# Tuning a nanobody against a HEPN domain-containing protein

The target is a bacterial HEPN domain-containing protein: MDEKIRYWVDIAEYDLATAEAMLKAERYLYVGFMCHQAIEKILKAHYQLMKGKMPPKTHNILFLLKETALFDSLSGQQKAFMEMLLPMNIETRYPEYRDRLFKSLDREKCSKILHETREMHAWIKEKLKEKQDVMQAQPKMS

The starting nanobody, numbered sequentially along its chain, is: DVQLQASGGGSVQAGGSLRLSCVASQNIDDFPLLGWYRQVPGSQRERVALIVEDVTDYAGSVEGRFTISRDNAKNSIYLQMNNLKPEDSAVYYCRALDIDTYWGQGTQVTVSS

Backbone model:
């Protein structure tokens, strides 16, 4: 595995572990945020593989899904989950929005968000592995 | 609580144009997703066009013919529909998503050949 791709994969997994720690600590706002970050980074790993270069400095997961050609492969349920993650990117939101989000989250909802995030992350990681296997079956010349 | 009022539907002949409008009851500038969907009887509501923050997205069947836009000063979302086809006939719904999702009441578009 390319060192740059491994970087994105490793830090996406770190973000998932952080989301779990935030759930245990009842820091629900940051469970959602870390789930968004994990998906962003595993998509950036896929971008790095497909484009052979660093992904742009973006947090837009729709952009990354389109650039990695994964968007049309998502089921309706997967698309609905990705939409639900959009509000979790709290770094770009006004304080009133963050207050409303804070009040809307609890342990049950965050547990479900984390579970679905792990499923989506595993699905994207499997697509990454499938693409790597195809590319390794056609080695470069010289 | 956000109320969305959709308008601009109607009957046109194939090849014609329509412009749909959706007015929100409050500021929607920071909503992460704004969009238009459509539904024919007996089918699920399907995506037509989205604005996700600074990225637009179109269903393949409408790309090149439809344009989604917004006017933040008017709390409005638009769908410009050009070169309309009979298969574009549907009820069109606008959507705004923040923490919750809000739907307009729908506006009927009918395209005759």
């Amino acid at each position: 595995m390319d060192e740059k791709i491994r970087y994105w994969v490793d830090i996406a997994e770190y973000d998932l572990a952080t989301a779990e720690a935030m759930l245990k600590a009842e820091r629900y706002l940051y469970v959602g945020f870390m789930c968004h970050q994990a998906i962003e980074k595993i998509l950036k790993a896929h971008y790095q593989l497909m484009k052979g270069k660093m992904p742009p400095k973006t947090h837009n997961i729709l952009f990354l899904l389109k650039e990695t050609a994964l968007f049309d492969s998502l089921s309706g349920q997967q698309k609905a989950f990705m939409e639900m993650l959009l509000p979790m990117n709290i770094e770009t939101r006004y304080p009133e929005y963050r207050d409303r989000l804070f009040k809307s989250l609890d342990r049950e909802k965050c547990s479900k968000i984390l579970h679905e995030t792990r499923e989506m992350h595993a699905w994207i990681k499997e697509k990454l592995k499938e693409k790597q296997d195809v590319m390794q079956a056609q080695p470069k010349m010289s | 609580d956000v109320q969305l009022q959709a308008s601009g539907g109607g009957s046109v002949q194939a090849g014609g144009s329509l412009r749909l409008s959706c007015v929100a009851s409050q500021n929607i500038d920071d909503f992460p997703l704004l969009g238009w969907y459509r539904q024919v009887p007996g089918s699920q509501r399907e995506r037509v066009a989205l604005i996700v923050e600074d990225v637009t997205d179109y269903a393949g069947s409408v790309e090149g013919r439809f344009t989604i836009s917004r006017d933040n000063a008017k709390n409005s979302i638009y769908l410009q529909m050009n070169n309309l086809k009979p298969e574009d006939s549907a009820v069109y719904y606008c959507r705004a998503l923040d923490i919750d999702t809000y739907w307009g009441q729908g506006t009927q578009v009918t395209v005759s050949s």

Every structure and binding effect described here is computed rather than measured.

1. Is L97K, in the binder's CDR3 loop, likely to harm binding? No, it is likely beneficial. Leu97 only grazes the target's Glu83 and Pro87, whereas Lys97 rests against Glu83, so a positive side chain may suit this acidic spot. Elsewhere, binder Asp57 takes over from Arg47 in touching target Phe71, and binder Glu53 loses its salt bridge to target Arg93. This variant becomes the reference, the design that further swaps build on and are compared with.

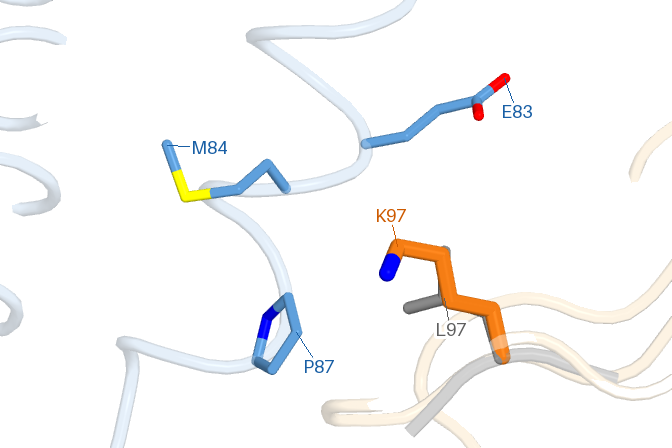
L97K beside target Glu83, Met84 and Pro87, with the old side chain gray, the new one orange and target residues blue. Dashes in these pictures mark polar contacts in a single prediction; some don't hold up in repeat predictions, and the text doesn't count them.

2. True or false: V52I, in CDR2, would cost the binder some predicted binding? True, a great deal is lost, and Val52 stays. Both side chains lie against target Leu62 and Leu86, and the backbone hydrogen bond with target Asn60 survives. Nearby, however, binder Val55 and Asp57 come away from target Leu62 and Phe71, while contacts form at target Arg93 and Tyr94. The extra carbon may nudge a snug loop out of place.

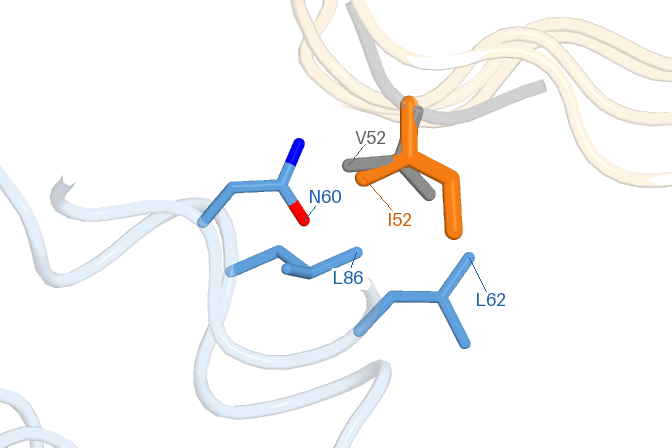
V52I with target Asn60, Leu62 and Leu86.

3. Would you agree that I99F, in CDR3, makes a better binder than the reference? The prediction disagrees: it binds far worse, so the swap is dropped. Ile99 nestles against target Tyr97, Arg100 and Leu101. Phenylalanine keeps the latter two but trades Tyr97 for Ser104, suggesting that a broad, flat ring fits this helical surface less well than a compact, branched chain.

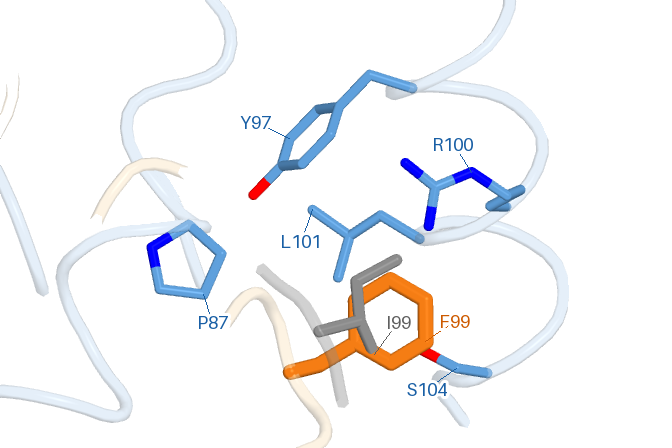
I99F with target Tyr97, Arg100, Leu101 and Ser104.

4. Is the D98N variant predicted to bind more strongly? No, it appears comparable, and the reference stands. Asp98, in CDR3, forms a salt bridge with target Arg100. Neutral asparagine gives that up and leans on target Tyr97 instead. Either the bridge is worth little or the new contact makes up for it.

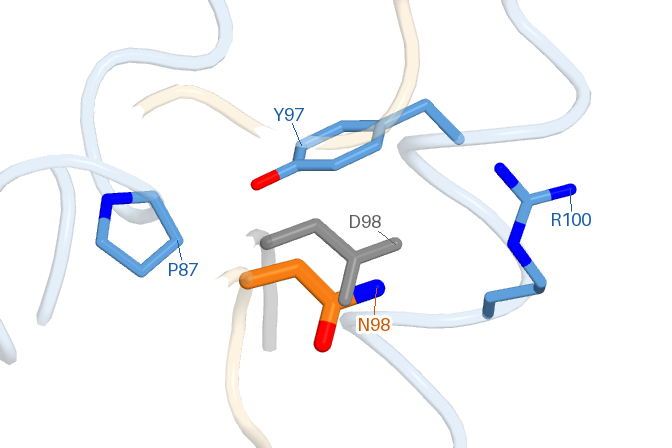
D98N with target Pro87, Tyr97 and Arg100.

5. Does E53G, in CDR2, raise, lower or preserve predicted binding? It lowers it sharply, and Glu53 is kept. The glutamate only brushes target Asn60, and the glycine variant cannot be placed reliably on the target, so contacts do not explain the loss. One possibility is that glycine, with its flexible backbone, loosens the loop.

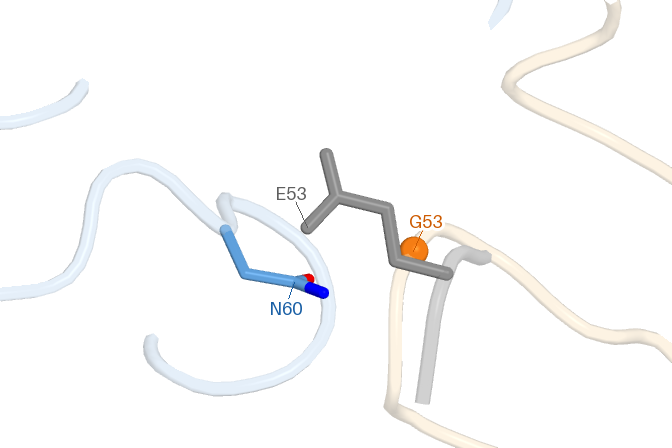
E53G near target Asn60, with the variant laid onto the reference's pose.

6. Does P32Y, in CDR1, sacrifice binding strength? Yes, the predicted loss is large, and the swap is discarded. Tyrosine touches the same target residues as proline: Leu86, Pro87 and Arg93. But the neighboring binder residue, Leu33, loses its hold on Leu86, perhaps because the bulky ring crowds it away. The salt bridge from binder Glu53 to target Arg93 returns without rescuing the design.

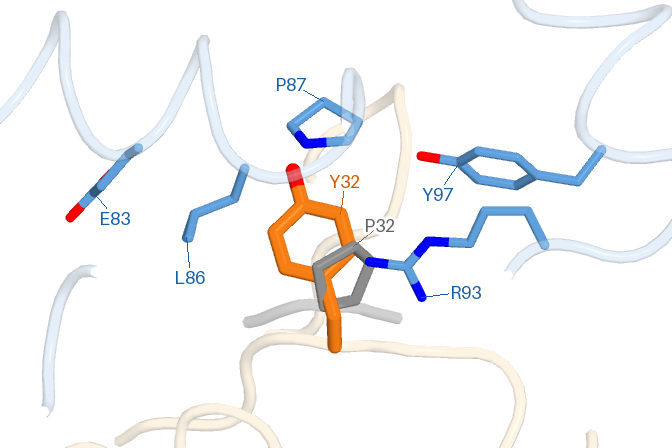
P32Y with target Leu86, Pro87 and Arg93.

7. Is P32V, at the same position, likely to harm binding? No, it is likely beneficial, and it joins L97K in the reference. Valine keeps proline's contacts with target Leu86 and Pro87 and lets go of Arg93. No new contact accounts for the gain. Valine may cover this nonpolar patch without either proline's backbone constraint or tyrosine's bulk.

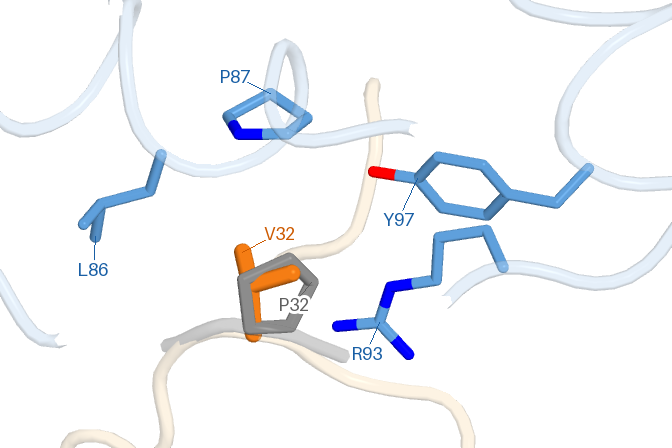
P32V with target Leu86, Pro87 and Arg93.

8. True or false: T101D, in CDR3, would cost the binder some binding? False; predicted binding is retained, and the reference is unchanged. Neither threonine nor aspartate makes lasting contact with the target, which probably explains why the added charge matters so little. Binder Asp30 settles against target Tyr94, with no evident benefit.

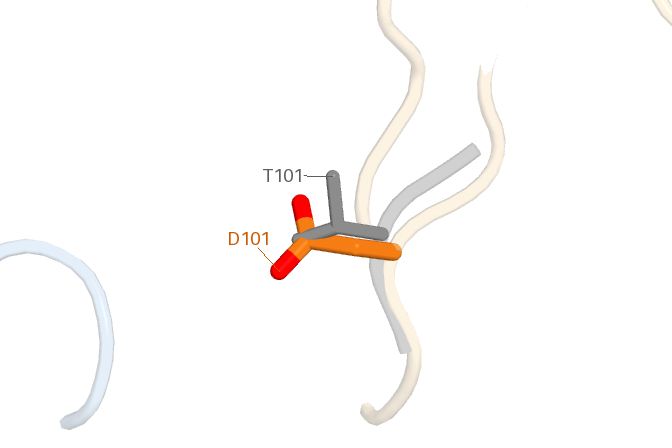
T101D, with no target residue close enough to be drawn.

9. Would you agree that D57Y, in CDR2, makes a better binder than the reference? The prediction agrees, and the swap is carried forward. Asp57 touches target Phe71 and forms a salt bridge with Lys66. Tyrosine gives up the bridge, lies against target Leu62 and Phe71, and hydrogen bonds to Asp72. A ring tipped with a hydroxyl seems well suited to this greasy patch with a polar rim. Other changes may contribute: binder Thr56 gains a backbone hydrogen bond with target Lys66, while the framework's Arg47 pairs with target Glu83 and now rests against target Lys79, previously just a nearby like charge.

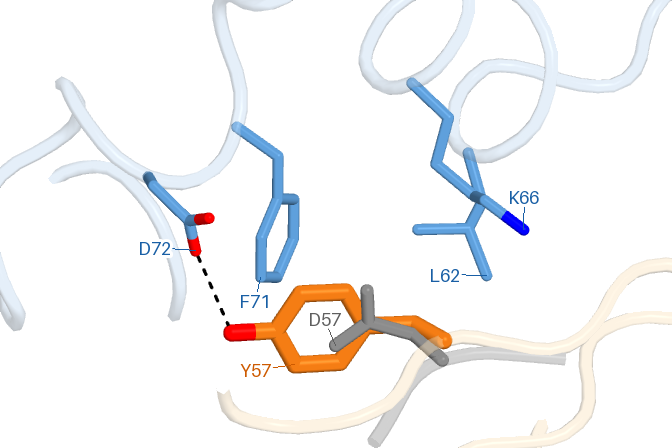
D57Y with target Leu62, Lys66, Phe71 and Asp72.

10. Is the L33A variant predicted to bind more strongly? No, it appears to bind far more weakly, so Leu33 stays. This CDR1 leucine presses against target Glu83 and Leu86, whereas alanine scarcely reaches Leu86. Shortening the side chain probably leaves a gap against the target helix.

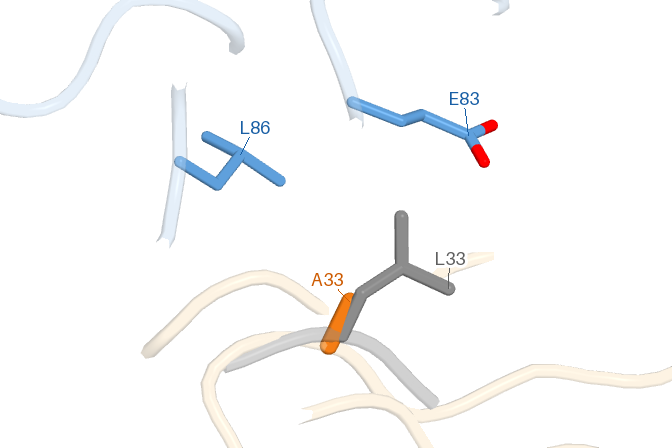
L33A with target Glu83 and Leu86.

11. Does V55Y, in CDR2, raise, lower or preserve predicted binding? It lowers it, and Val55 is kept. Valine sits against target Asn60, Leu62 and Phe63. Tyrosine holds on to the latter two but exchanges Asn60 for Lys66, and binder Thr56 loses its backbone hydrogen bond with that lysine. The larger side chain may disturb the way the loop sits.

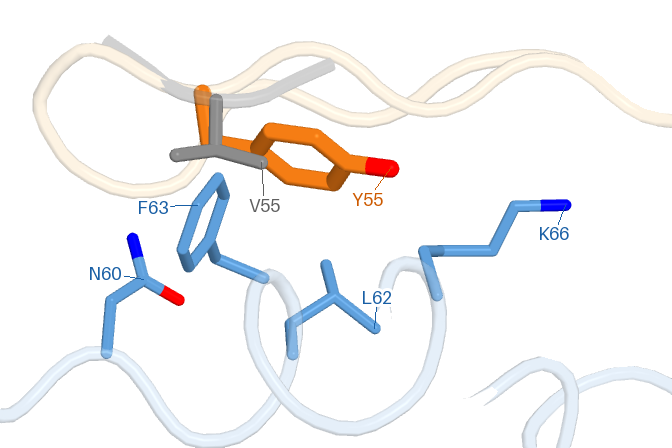
V55Y with target Asn60, Leu62, Phe63 and Lys66.

12. Does Y57S sacrifice binding strength? Yes, predicted strength falls, and Tyr57 remains in CDR2. Serine still touches target Leu62 but loses both the Phe71 contact and the hydrogen bond to Asp72. Binder Arg47 also slips off target Lys79. A hydroxyl alone seems insufficient without the ring that supplies surface and reach.

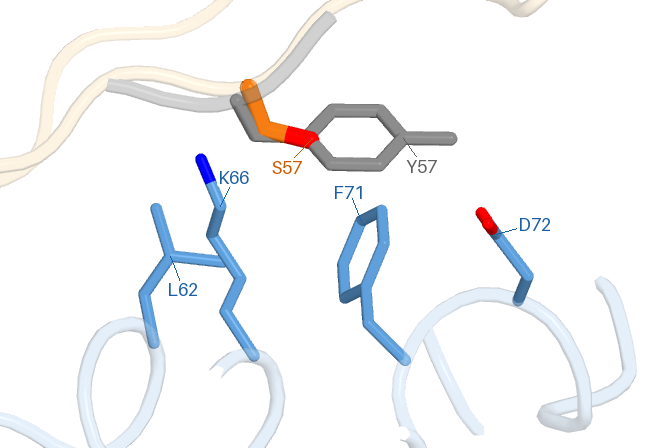
Y57S with target Leu62, Lys66, Phe71 and Asp72.

13. Is D100E, in CDR3, likely to harm binding? No, it is likely neutral, and the reference stands. Binder Asp100 forms a salt bridge with target Arg100, while the longer glutamate finds no stable partner. That bridge appears dispensable, perhaps because binder Asp98 also pairs with the same arginine.

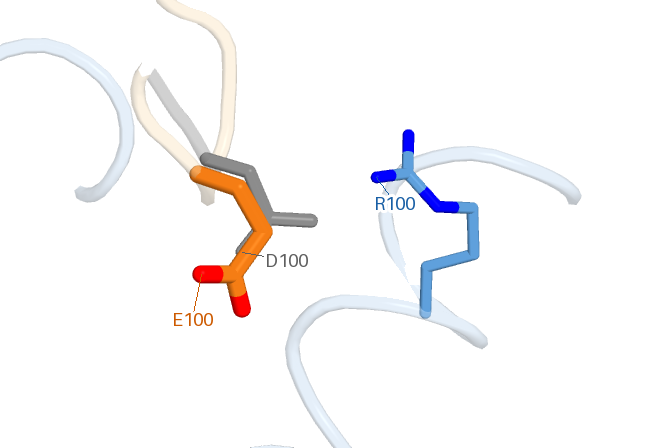
D100E with target Arg100.

14. True or false: D30N, in CDR1, would cost the binder some binding? False; computed binding is about the same, and the swap is not adopted. Asp30 only skims target Tyr94, and asparagine makes no consistent contact, so there seems little to lose. A hydrogen bond appears between binder Tyr37 and target Glu83 without shifting the outcome.

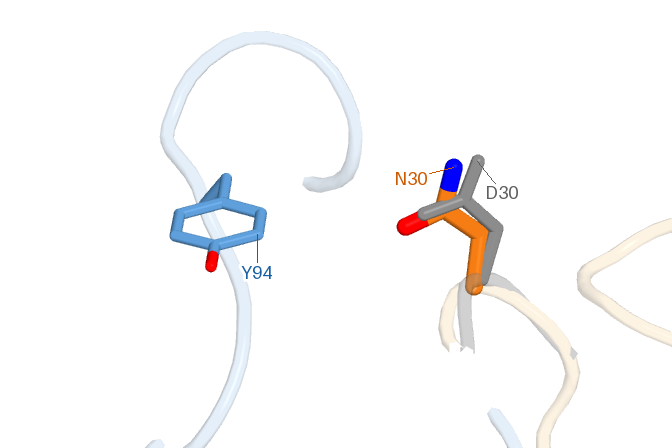
D30N with target Tyr94.

15. Would you agree that D98E, in CDR3, makes a better binder than the reference? The prediction disagrees: it is about equal, so Asp98 stays. Glutamate keeps the salt bridge to target Arg100 and adds contact with target Tyr97, but binder Asp100 loses its own bridge to the arginine. Together with D98N, this suggests a position that tolerates modest changes in length or charge.

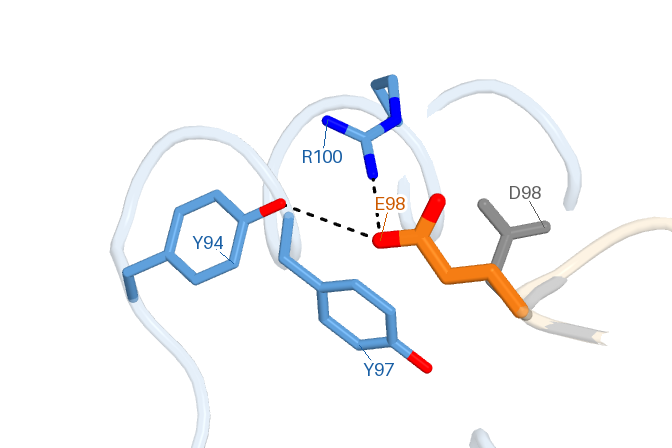
D98E with target Tyr94, Tyr97 and Arg100.

16. Is the V32L variant predicted to bind more strongly? No, it appears comparable, and Val32 remains in CDR1. Leucine covers target Leu86 and Pro87 as valine does, though binder Lys97 loses its contact with Pro87. The site seems to accept a slightly larger aliphatic side chain without rewarding it.

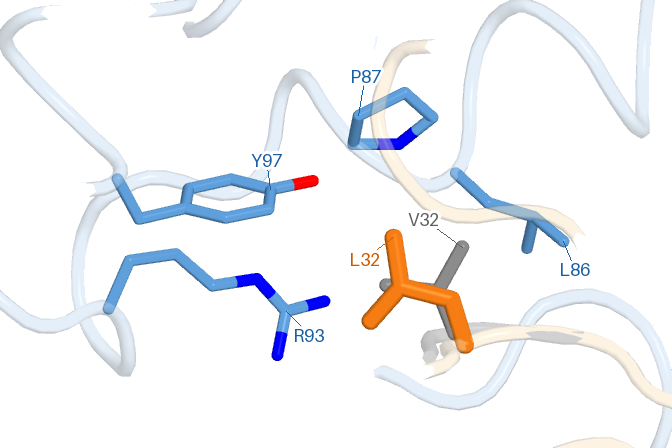
V32L with target Leu86, Pro87, Arg93 and Tyr97.

The best design overall carries L97K, P32V and D57Y, and is predicted to bind far better than the starting nanobody: DVQLQASGGGSVQAGGSLRLSCVASQNIDDFVLLGWYRQVPGSQRERVALIVEDVTYYAGSVEGRFTISRDNAKNSIYLQMNNLKPEDSAVYYCRAKDIDTYWGQGTQVTVSS

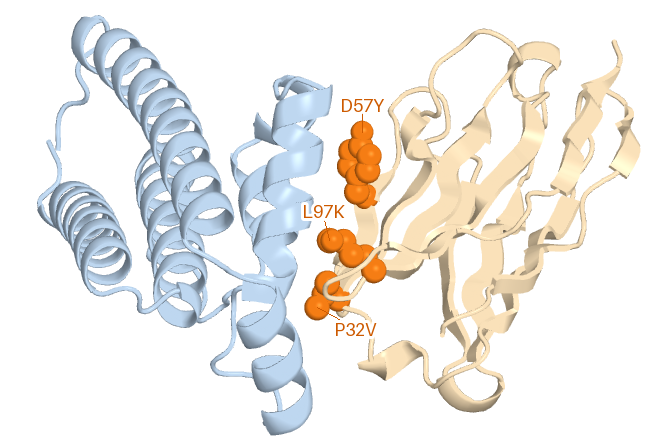
The final complex, with the target pale blue, the binder pale orange and the side chains that differ from the start as orange spheres.

The predictions favor a binder that covers the target's nonpolar patches with side chains of closely matched size. Around target Leu62, Phe63 and Phe71, that means compact valines at binder positions 52 and 55, and a tyrosine at 57 that also reaches target Asp72. Around target Leu86 and Pro87, it means valine or leucine at binder position 32 and leucine at 33. Binder Ile99 suits the surface formed by target Tyr97, Arg100 and Leu101.

Among charged residues, the predictions favor lysine over leucine at binder position 97, near the target's Glu83, which binder Arg47 and Arg95 also engage. Individual salt bridges to target Arg100 appear negotiable, and binder positions 30, 98, 100 and 101 tolerate the polar swaps tried. The changes to avoid in the binder are aromatic rings at 32, 55 and 99, even slight extra bulk at 52, small side chains at 33 and 57, and glycine at 53.